Edits to a minibinder against an HPt domain-containing protein from Dechloromonas

The target is an HPt domain-containing protein from Dechloromonas, with this sequence: MSNENAAVVLDTALGLHSMNGNVRLYCRLLKVYRDESAISLPALHSALAEGDAESIEHLAHRLKGGSGTLGLPTVQQAAQALELAAKQGAAAGQLTALLLSLESIQQQGIEAIAEYLALADTSTPEGGSAS

The starting design was a 76-residue minibinder: QSFMERVEYLRSQGYSSDEAFELFRELVKYALNNPFEVAAEVLGLSSEESLSEEEAREVVISILQSIYRALERASQ

In silico complex, binder last:
């Protein structure tokens, strides 16, 4: 049975295409995305707890943009769903369900990023790195 | 209209609208004059300070080059 129904969380071909094939830049930006996620997910939970739909919409909009650019299409779609629901004044229960779904998909995305970065690291041995 | 909304318009037209080259020229001008703003929008960053100026310009140039190649393919 083909795996074409398996979720593809990180589409590196798409993300590299956006970066004109620049692997070094792409890897750097994936690290920035990971770090941004660590800030934005707690911010989303805080906005939800405060009933701040405008902040939810804004934060989801940003995540939609970054995930789309770097090749995380399932994250992008989940972020879009949350953004739209917040914009339309959805009830807190619906926003909570969408945020939990987004968070789950994003965790898979962060794991896929870590795997890709580890592979890129082994392709460029650390001859000069001391860290 | 934001930078990314204009890029999405080009993509939705298959990079072949009658005004594609002119719109792209305006995108280049805006992005090179506003690299932090454009890079932050494209990457979904909460702060424009997440990237150095060099990194922001590199992101902008890469995105513009990708769009230009799509325009070239469509114009053949």

Every structure and outcome described here was predicted by computation, and none was measured.

1. The first mutant was S62→N + I63→L, both in helix 4 of the binder. S62 had rested against target M19, and I63 against target S18 and M19. The mutant was more likely to bind, by the model, and both edits were carried forward. N62 reached target N20 and L25 as well as M19, whereas L63 only grazed its partners. Binder V59 moved from L25 to M19, and binder V42 stopped packing against target T69. The longer asparagine probably covered this partly polar patch more fully than serine, although the two edits were not tested separately.

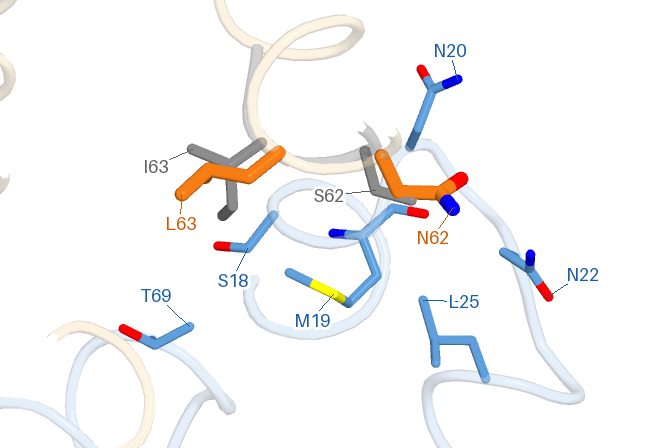
S62→N + I63→L near target S18, M19, N20 and L25, with old side chains in gray, new ones in orange and target residues in blue. Dashes in these pictures mark polar contacts in a single prediction; some don't hold up in repeat predictions, and the text doesn't count them.

2. In L51→E + Q65→R, the loop leucine had lightly touched target L29 and V32, and the helix 4 glutamine had lain against target N20 and hydrogen-bonded to it. The result was a large predicted loss, and the edits were dropped. The mutant could not be placed on the target with confidence, so its contacts are unknown. A carboxylate may have been unwelcome beside two nonpolar residues, or arginine may have been too long for the site at N20.

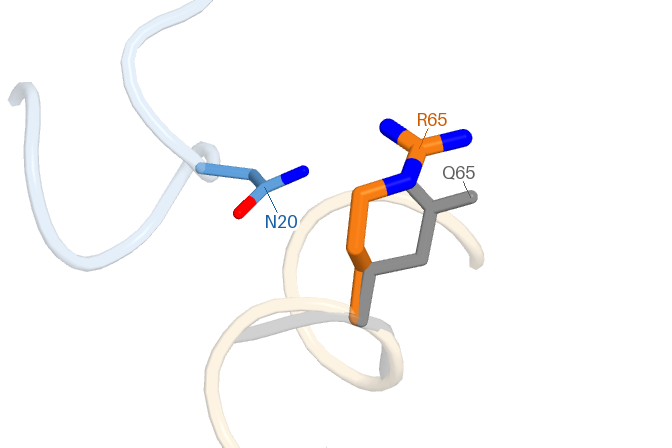
Q65→R beside target N20, with the mutant superposed on the earlier design's pose.

3. L63→F + Q65→N enlarged the leucine that grazed target S18 and M19 and shortened the glutamine bonded to target N20. This mutant ranked lower and was not kept. Neither new residue held a steady contact. Binder N62 also lost target N20 and L25, and V59 lost M19, although E55 now lay against L25. Asparagine retains the amide of glutamine but may have lacked the reach, and the phenyl ring may have fitted poorly beside M19.

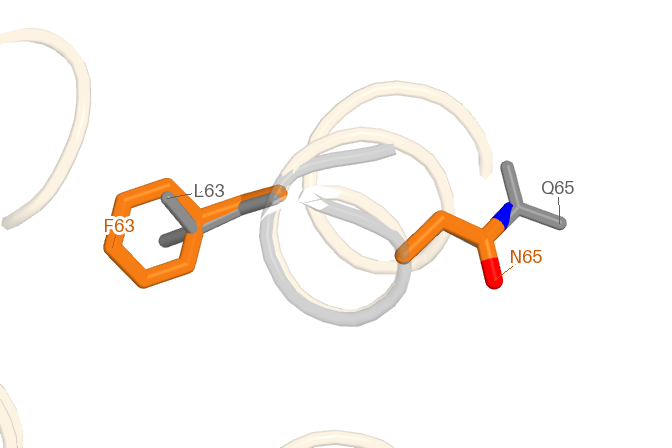
Q65→N + L63→F, with the old binder superposed on the new pose and no target residue near enough to draw.

4. Three positions changed in L43→F + L45→S + Q65→H. L43, in helix 3, had packed against target L29 and L70, the loop residue L45 against target V32 and E36, and Q65 had bonded to target N20. The combination was expected to hurt considerably and was discarded. The binder shifted, and F43 added target G66 and T69 to its contacts, but S45 only brushed E36 and H65 had no stable partner. Binder V42 lost its backbone hydrogen bond to T69, and V59 and N62 lost M19 and N20, respectively. The larger ring may have gained its contacts by displacing the rest of the interface.

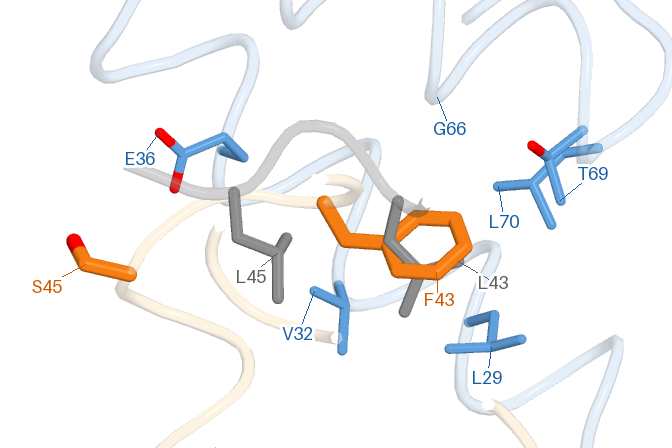
L43→F + L45→S with target L29, V32, E36, G66, T69 and L70.

5. E55→A + E58→T + R69→Y removed three charges from helix 4. E55 had formed a salt bridge with target R28, E58 had formed one with target R24 while lying against L25, and R69 had hydrogen-bonded to target N20. By the model, the mutant was far less likely to bind, and it was set aside. It adopted a different pose, with A55 out of steady contact, T58 hydrogen-bonded to R24 and Y69 against target V32. Giving up several polar anchors together probably left too little to fix the helix in place.

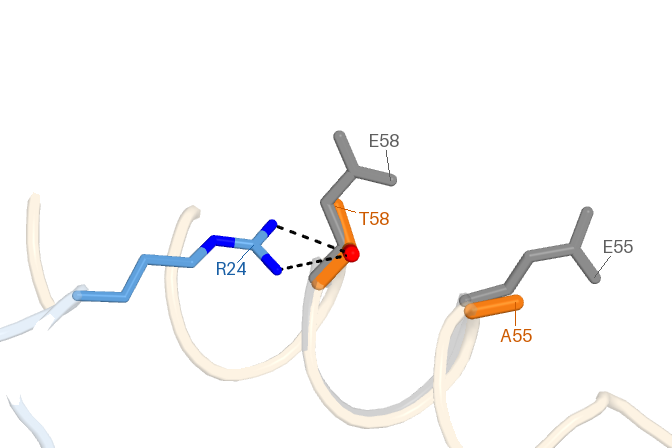
E58→T + E55→A with target R24, the old binder superposed on the new pose.

6. M4→Q + Y30→E + A70→D altered helices 1, 2 and 4 at residues that had made no steady contact with the target. A predicted gain followed, and this mutant became the best design so far. Q4 lay against target G65 and hydrogen-bonded to its backbone and to target T69. D70 hydrogen-bonded to target H17, and binder L63 settled against M19, while E30 stayed out of contact. Q4 and D70 probably helped by offering polar groups that methionine and alanine could not, though the share of each edit is unknown.

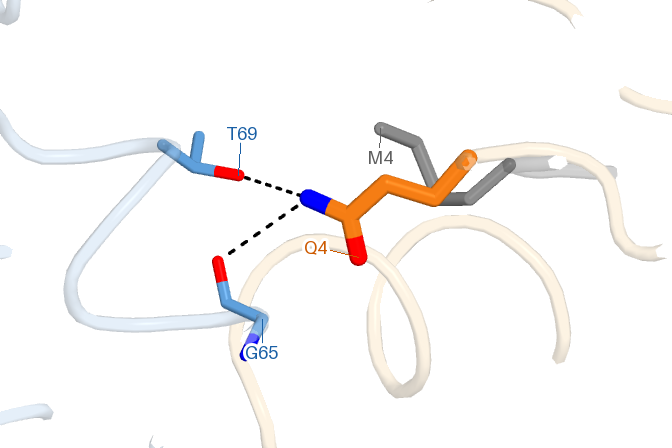
M4→Q with target G65 and T69.

7. In A20→G + S50→T, the helix 2 alanine had no regular target partner, and the loop serine had been linked to target R28 by a backbone hydrogen bond. The ranking was essentially unchanged, so the edits were not adopted. G20 remained out of contact, and T50 only skimmed target V32 and E36. Binder L45, however, packed against E36 and gained a backbone hydrogen bond to target R62. The loop seems to have exchanged one set of contacts for another of similar value.

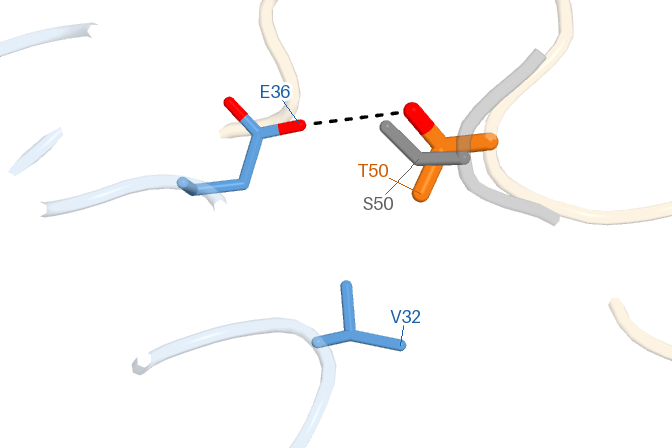
S50→T with target V32 and E36.

8. L43→W + E55→D + R69→F replaced the leucine on target L29 and L70, the glutamate paired with target R28 and the arginine bonded to target N20. The mutant ranked far lower and was rejected. W43 spread onto target M19 and T69, and D55 kept the salt bridge, but F69 had no steady contact. Binder S50 traded its bond to R28 for one to E36, and L51 and V59 gained packing, while N62 lost N20 and L63 lost M19. As with phenylalanine, a ring at position 43 touched more of the target but may have crowded helix 4 away from these residues.

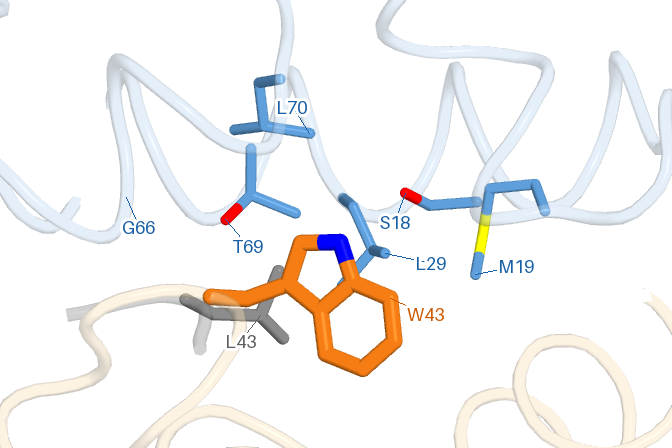
L43→W with target S18, M19, L29, G66, T69 and L70.

9. E8→K + R11→Y + E55→P changed two helix 1 residues that had only brushed target Q76 and S18, respectively, together with the glutamate bridged to target R28. These edits were expected to hurt and were not retained. K8 and Y11 made no steady contact, and P55 scarcely reached R28. Binder S50 also lost its hydrogen bond to R28, although L45 gained packing on V32. The loss of both links to this arginine is a plausible cause, and proline may also have disturbed helix 4.

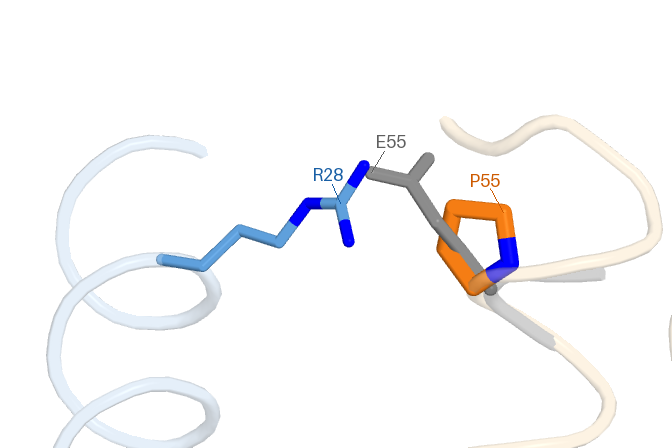
E55→P with target R28.

10. L45→N + E55→A combined an edit to the loop leucine, then in light contact with target V32, E36 and R62, with removal of the carboxylate facing target R28. The predicted loss was large, and the best design so far stood. The pose shifted, and neither new residue held on to the target. Binder L43 lost target L70, and S50 lost its bond to R28. The missing salt bridge probably mattered, but leucine 45 may also have shaped the loop more than its light contacts suggested.

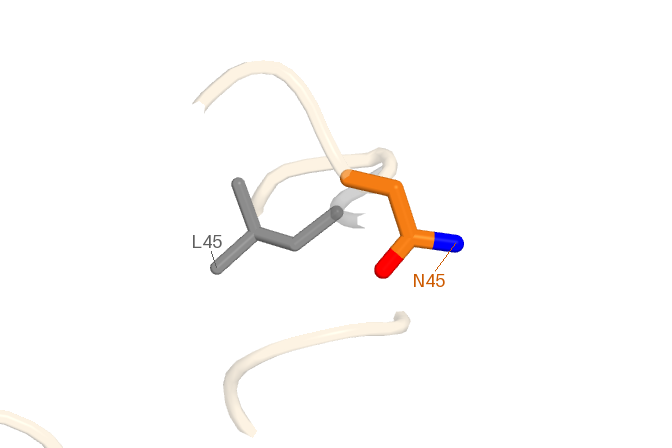
L45→N, with the old binder superposed on the new pose and no target residue within drawing range.

11. The next mutant was S46→Y + V59→K + S66→N. In the loop, S46 had made backbone and side-chain hydrogen bonds with target E36. In helix 4, V59 had packed against target M19 and L29, and S66 had bonded to the backbone of target H17 while lying against N20. The mutant was much less likely to bind, by the model, and was dropped. It took up a different pose in which none of the new residues had a stable contact. Lysine was probably ill suited to the nonpolar patch, and both serines may have occupied sites too tight for larger groups.

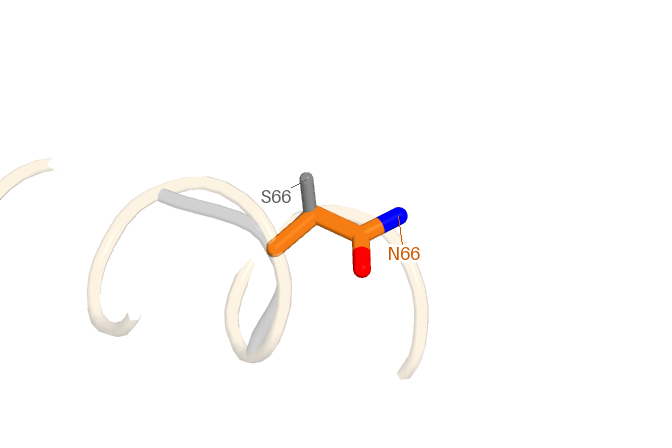
S66→N, with the old binder superposed on the new pose and no target residue close enough to show.

12. R11→I + E58→K replaced the arginine that grazed target S18 and reversed the charge of the glutamate that bridged to target R24 and lay against L25. The prediction hardly moved, and the edits were left out. I11 had no steady contact, K58 kept the packing on L25 without the salt bridge, and binder L45 gained packing on V32. The R24 bridge therefore appeared dispensable, perhaps because exposed ion pairs often contribute little.

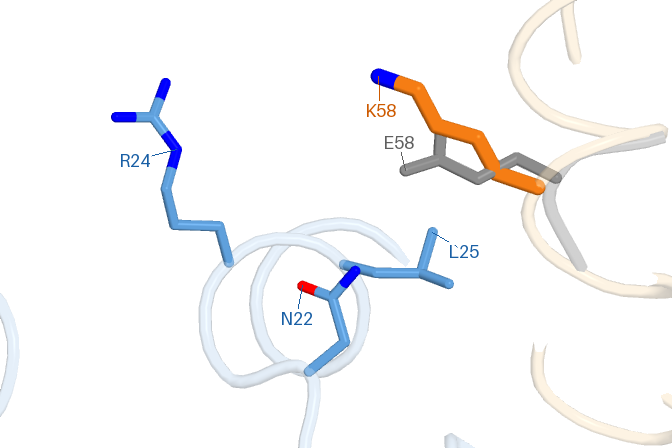
E58→K with target N22, R24 and L25.

13. N34→H + I61→K changed a loop residue and a helix 4 residue, neither of which had touched the target consistently. The mutant ranked about level with the best design so far and did not replace it. H34 and K61 likewise stayed clear of the target, which probably explains why the edits were tolerated.

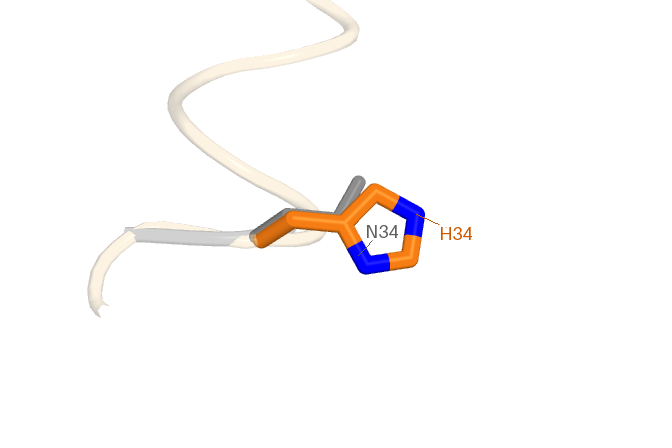
N34→H, with no target residue near enough to draw.

14. In Q4→H + L45→R + S46→D, Q4 had bonded to target G65 and T69, L45 had brushed target V32, E36 and R62, and S46 had bonded to E36. The mutant showed a large predicted loss and was discarded. The binder lay in a different pose, with no steady contact from any of the three new residues. Aspartate may have been repelled by E36 and arginine by R62, and histidine did not reproduce the hydrogen bonds of glutamine.

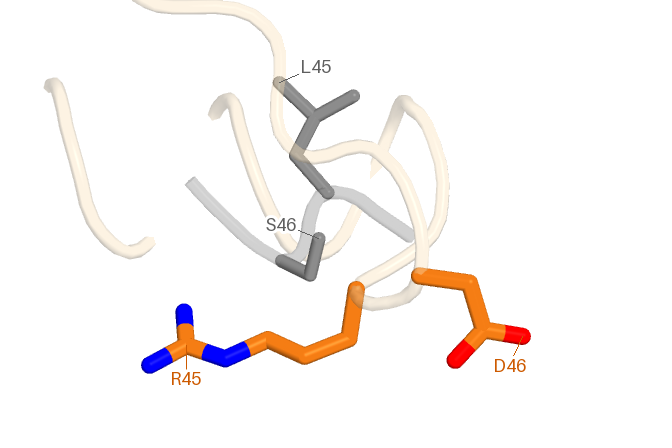
S46→D + L45→R, with the old binder superposed on the new pose and no target residue in range.

15. E5→D + N33→E + R69→K altered two residues without steady contacts, in helices 1 and 2, and the arginine bonded to target N20. The edits were expected neither to help nor to hurt, and were not carried forward. K69 preserved the hydrogen bond, D5 grazed target H61, E33 stayed out of contact and binder L45 gained packing on V32. A long, flexible hydrogen-bond donor seemed sufficient at position 69, where tyrosine and phenylalanine had both lost the link to N20.

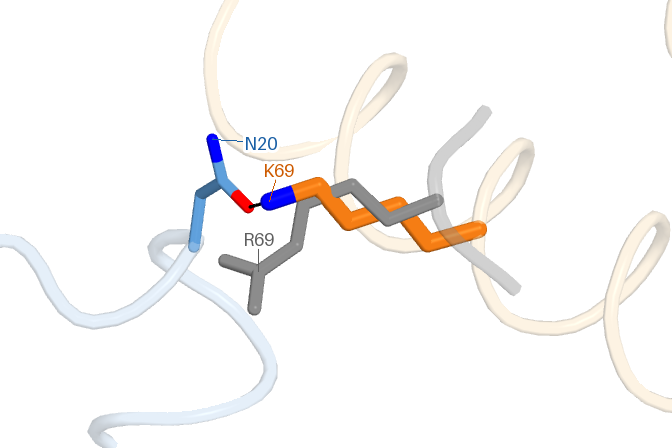
R69→K with target N20.

16. G44→L + N62→Y + L63→Q replaced a loop glycine that skimmed target E36, R62 and G66, the asparagine on target M19, N20 and L25, and the leucine on M19. This mutant ranked far lower and was not kept. No reliable pose emerged, so contacts cannot explain the result. Leucine may have strained a turn that needed glycine, tyrosine may have been too bulky, or glutamine may have been too polar for M19.

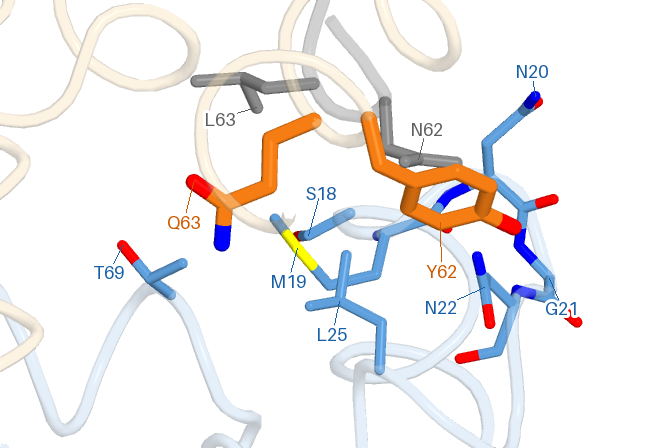
N62→Y + L63→Q near target S18, M19, N20 and L25, with the mutant superposed on the earlier design's pose.

The best design overall was the sixth mutant, which carried M4→Q + Y30→E + S62→N + I63→L + A70→D. It ranked higher than the starting design, and its interface was predicted with confidence. Its sequence was: QSFQERVEYLRSQGYSSDEAFELFRELVKEALNNPFEVAAEVLGLSSEESLSEEEAREVVINLLQSIYRDLERASQ

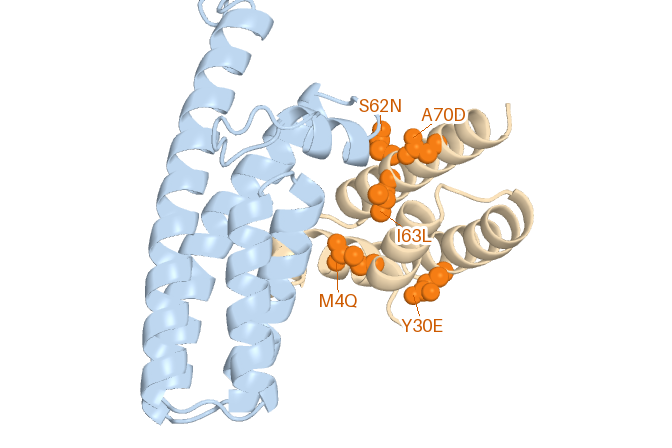
The whole final complex, with the target in pale blue, the binder in pale orange and the side chains that differ from the start as orange spheres.

The predictions favored a binder that covers the target's nonpolar M19, L25, L29 and L70 with modest side chains: aliphatic residues at binder positions 43, 59 and 63, and asparagine at 62. Around this patch they favored polar anchors. These were Q65 and arginine or lysine at 69 for target N20, S66 and D70 for target H17, E55 for target R28, S46 for target E36, and Q4 for target G65 and T69. Binder positions 11, 20, 33, 34, 50, 58 and 61 tolerated the edits in the mutants that ranked level.

The predictions argued against aromatic rings at binder positions 43, 62, 63 and 69, polar residues in place of L45, and a charge at 59. Every mutant that replaced S46, E55 or Q65 also ranked lower. Because edits always came in groups, these preferences are inferences from recurring patterns and lost contacts, and none rests on a single edit tested alone.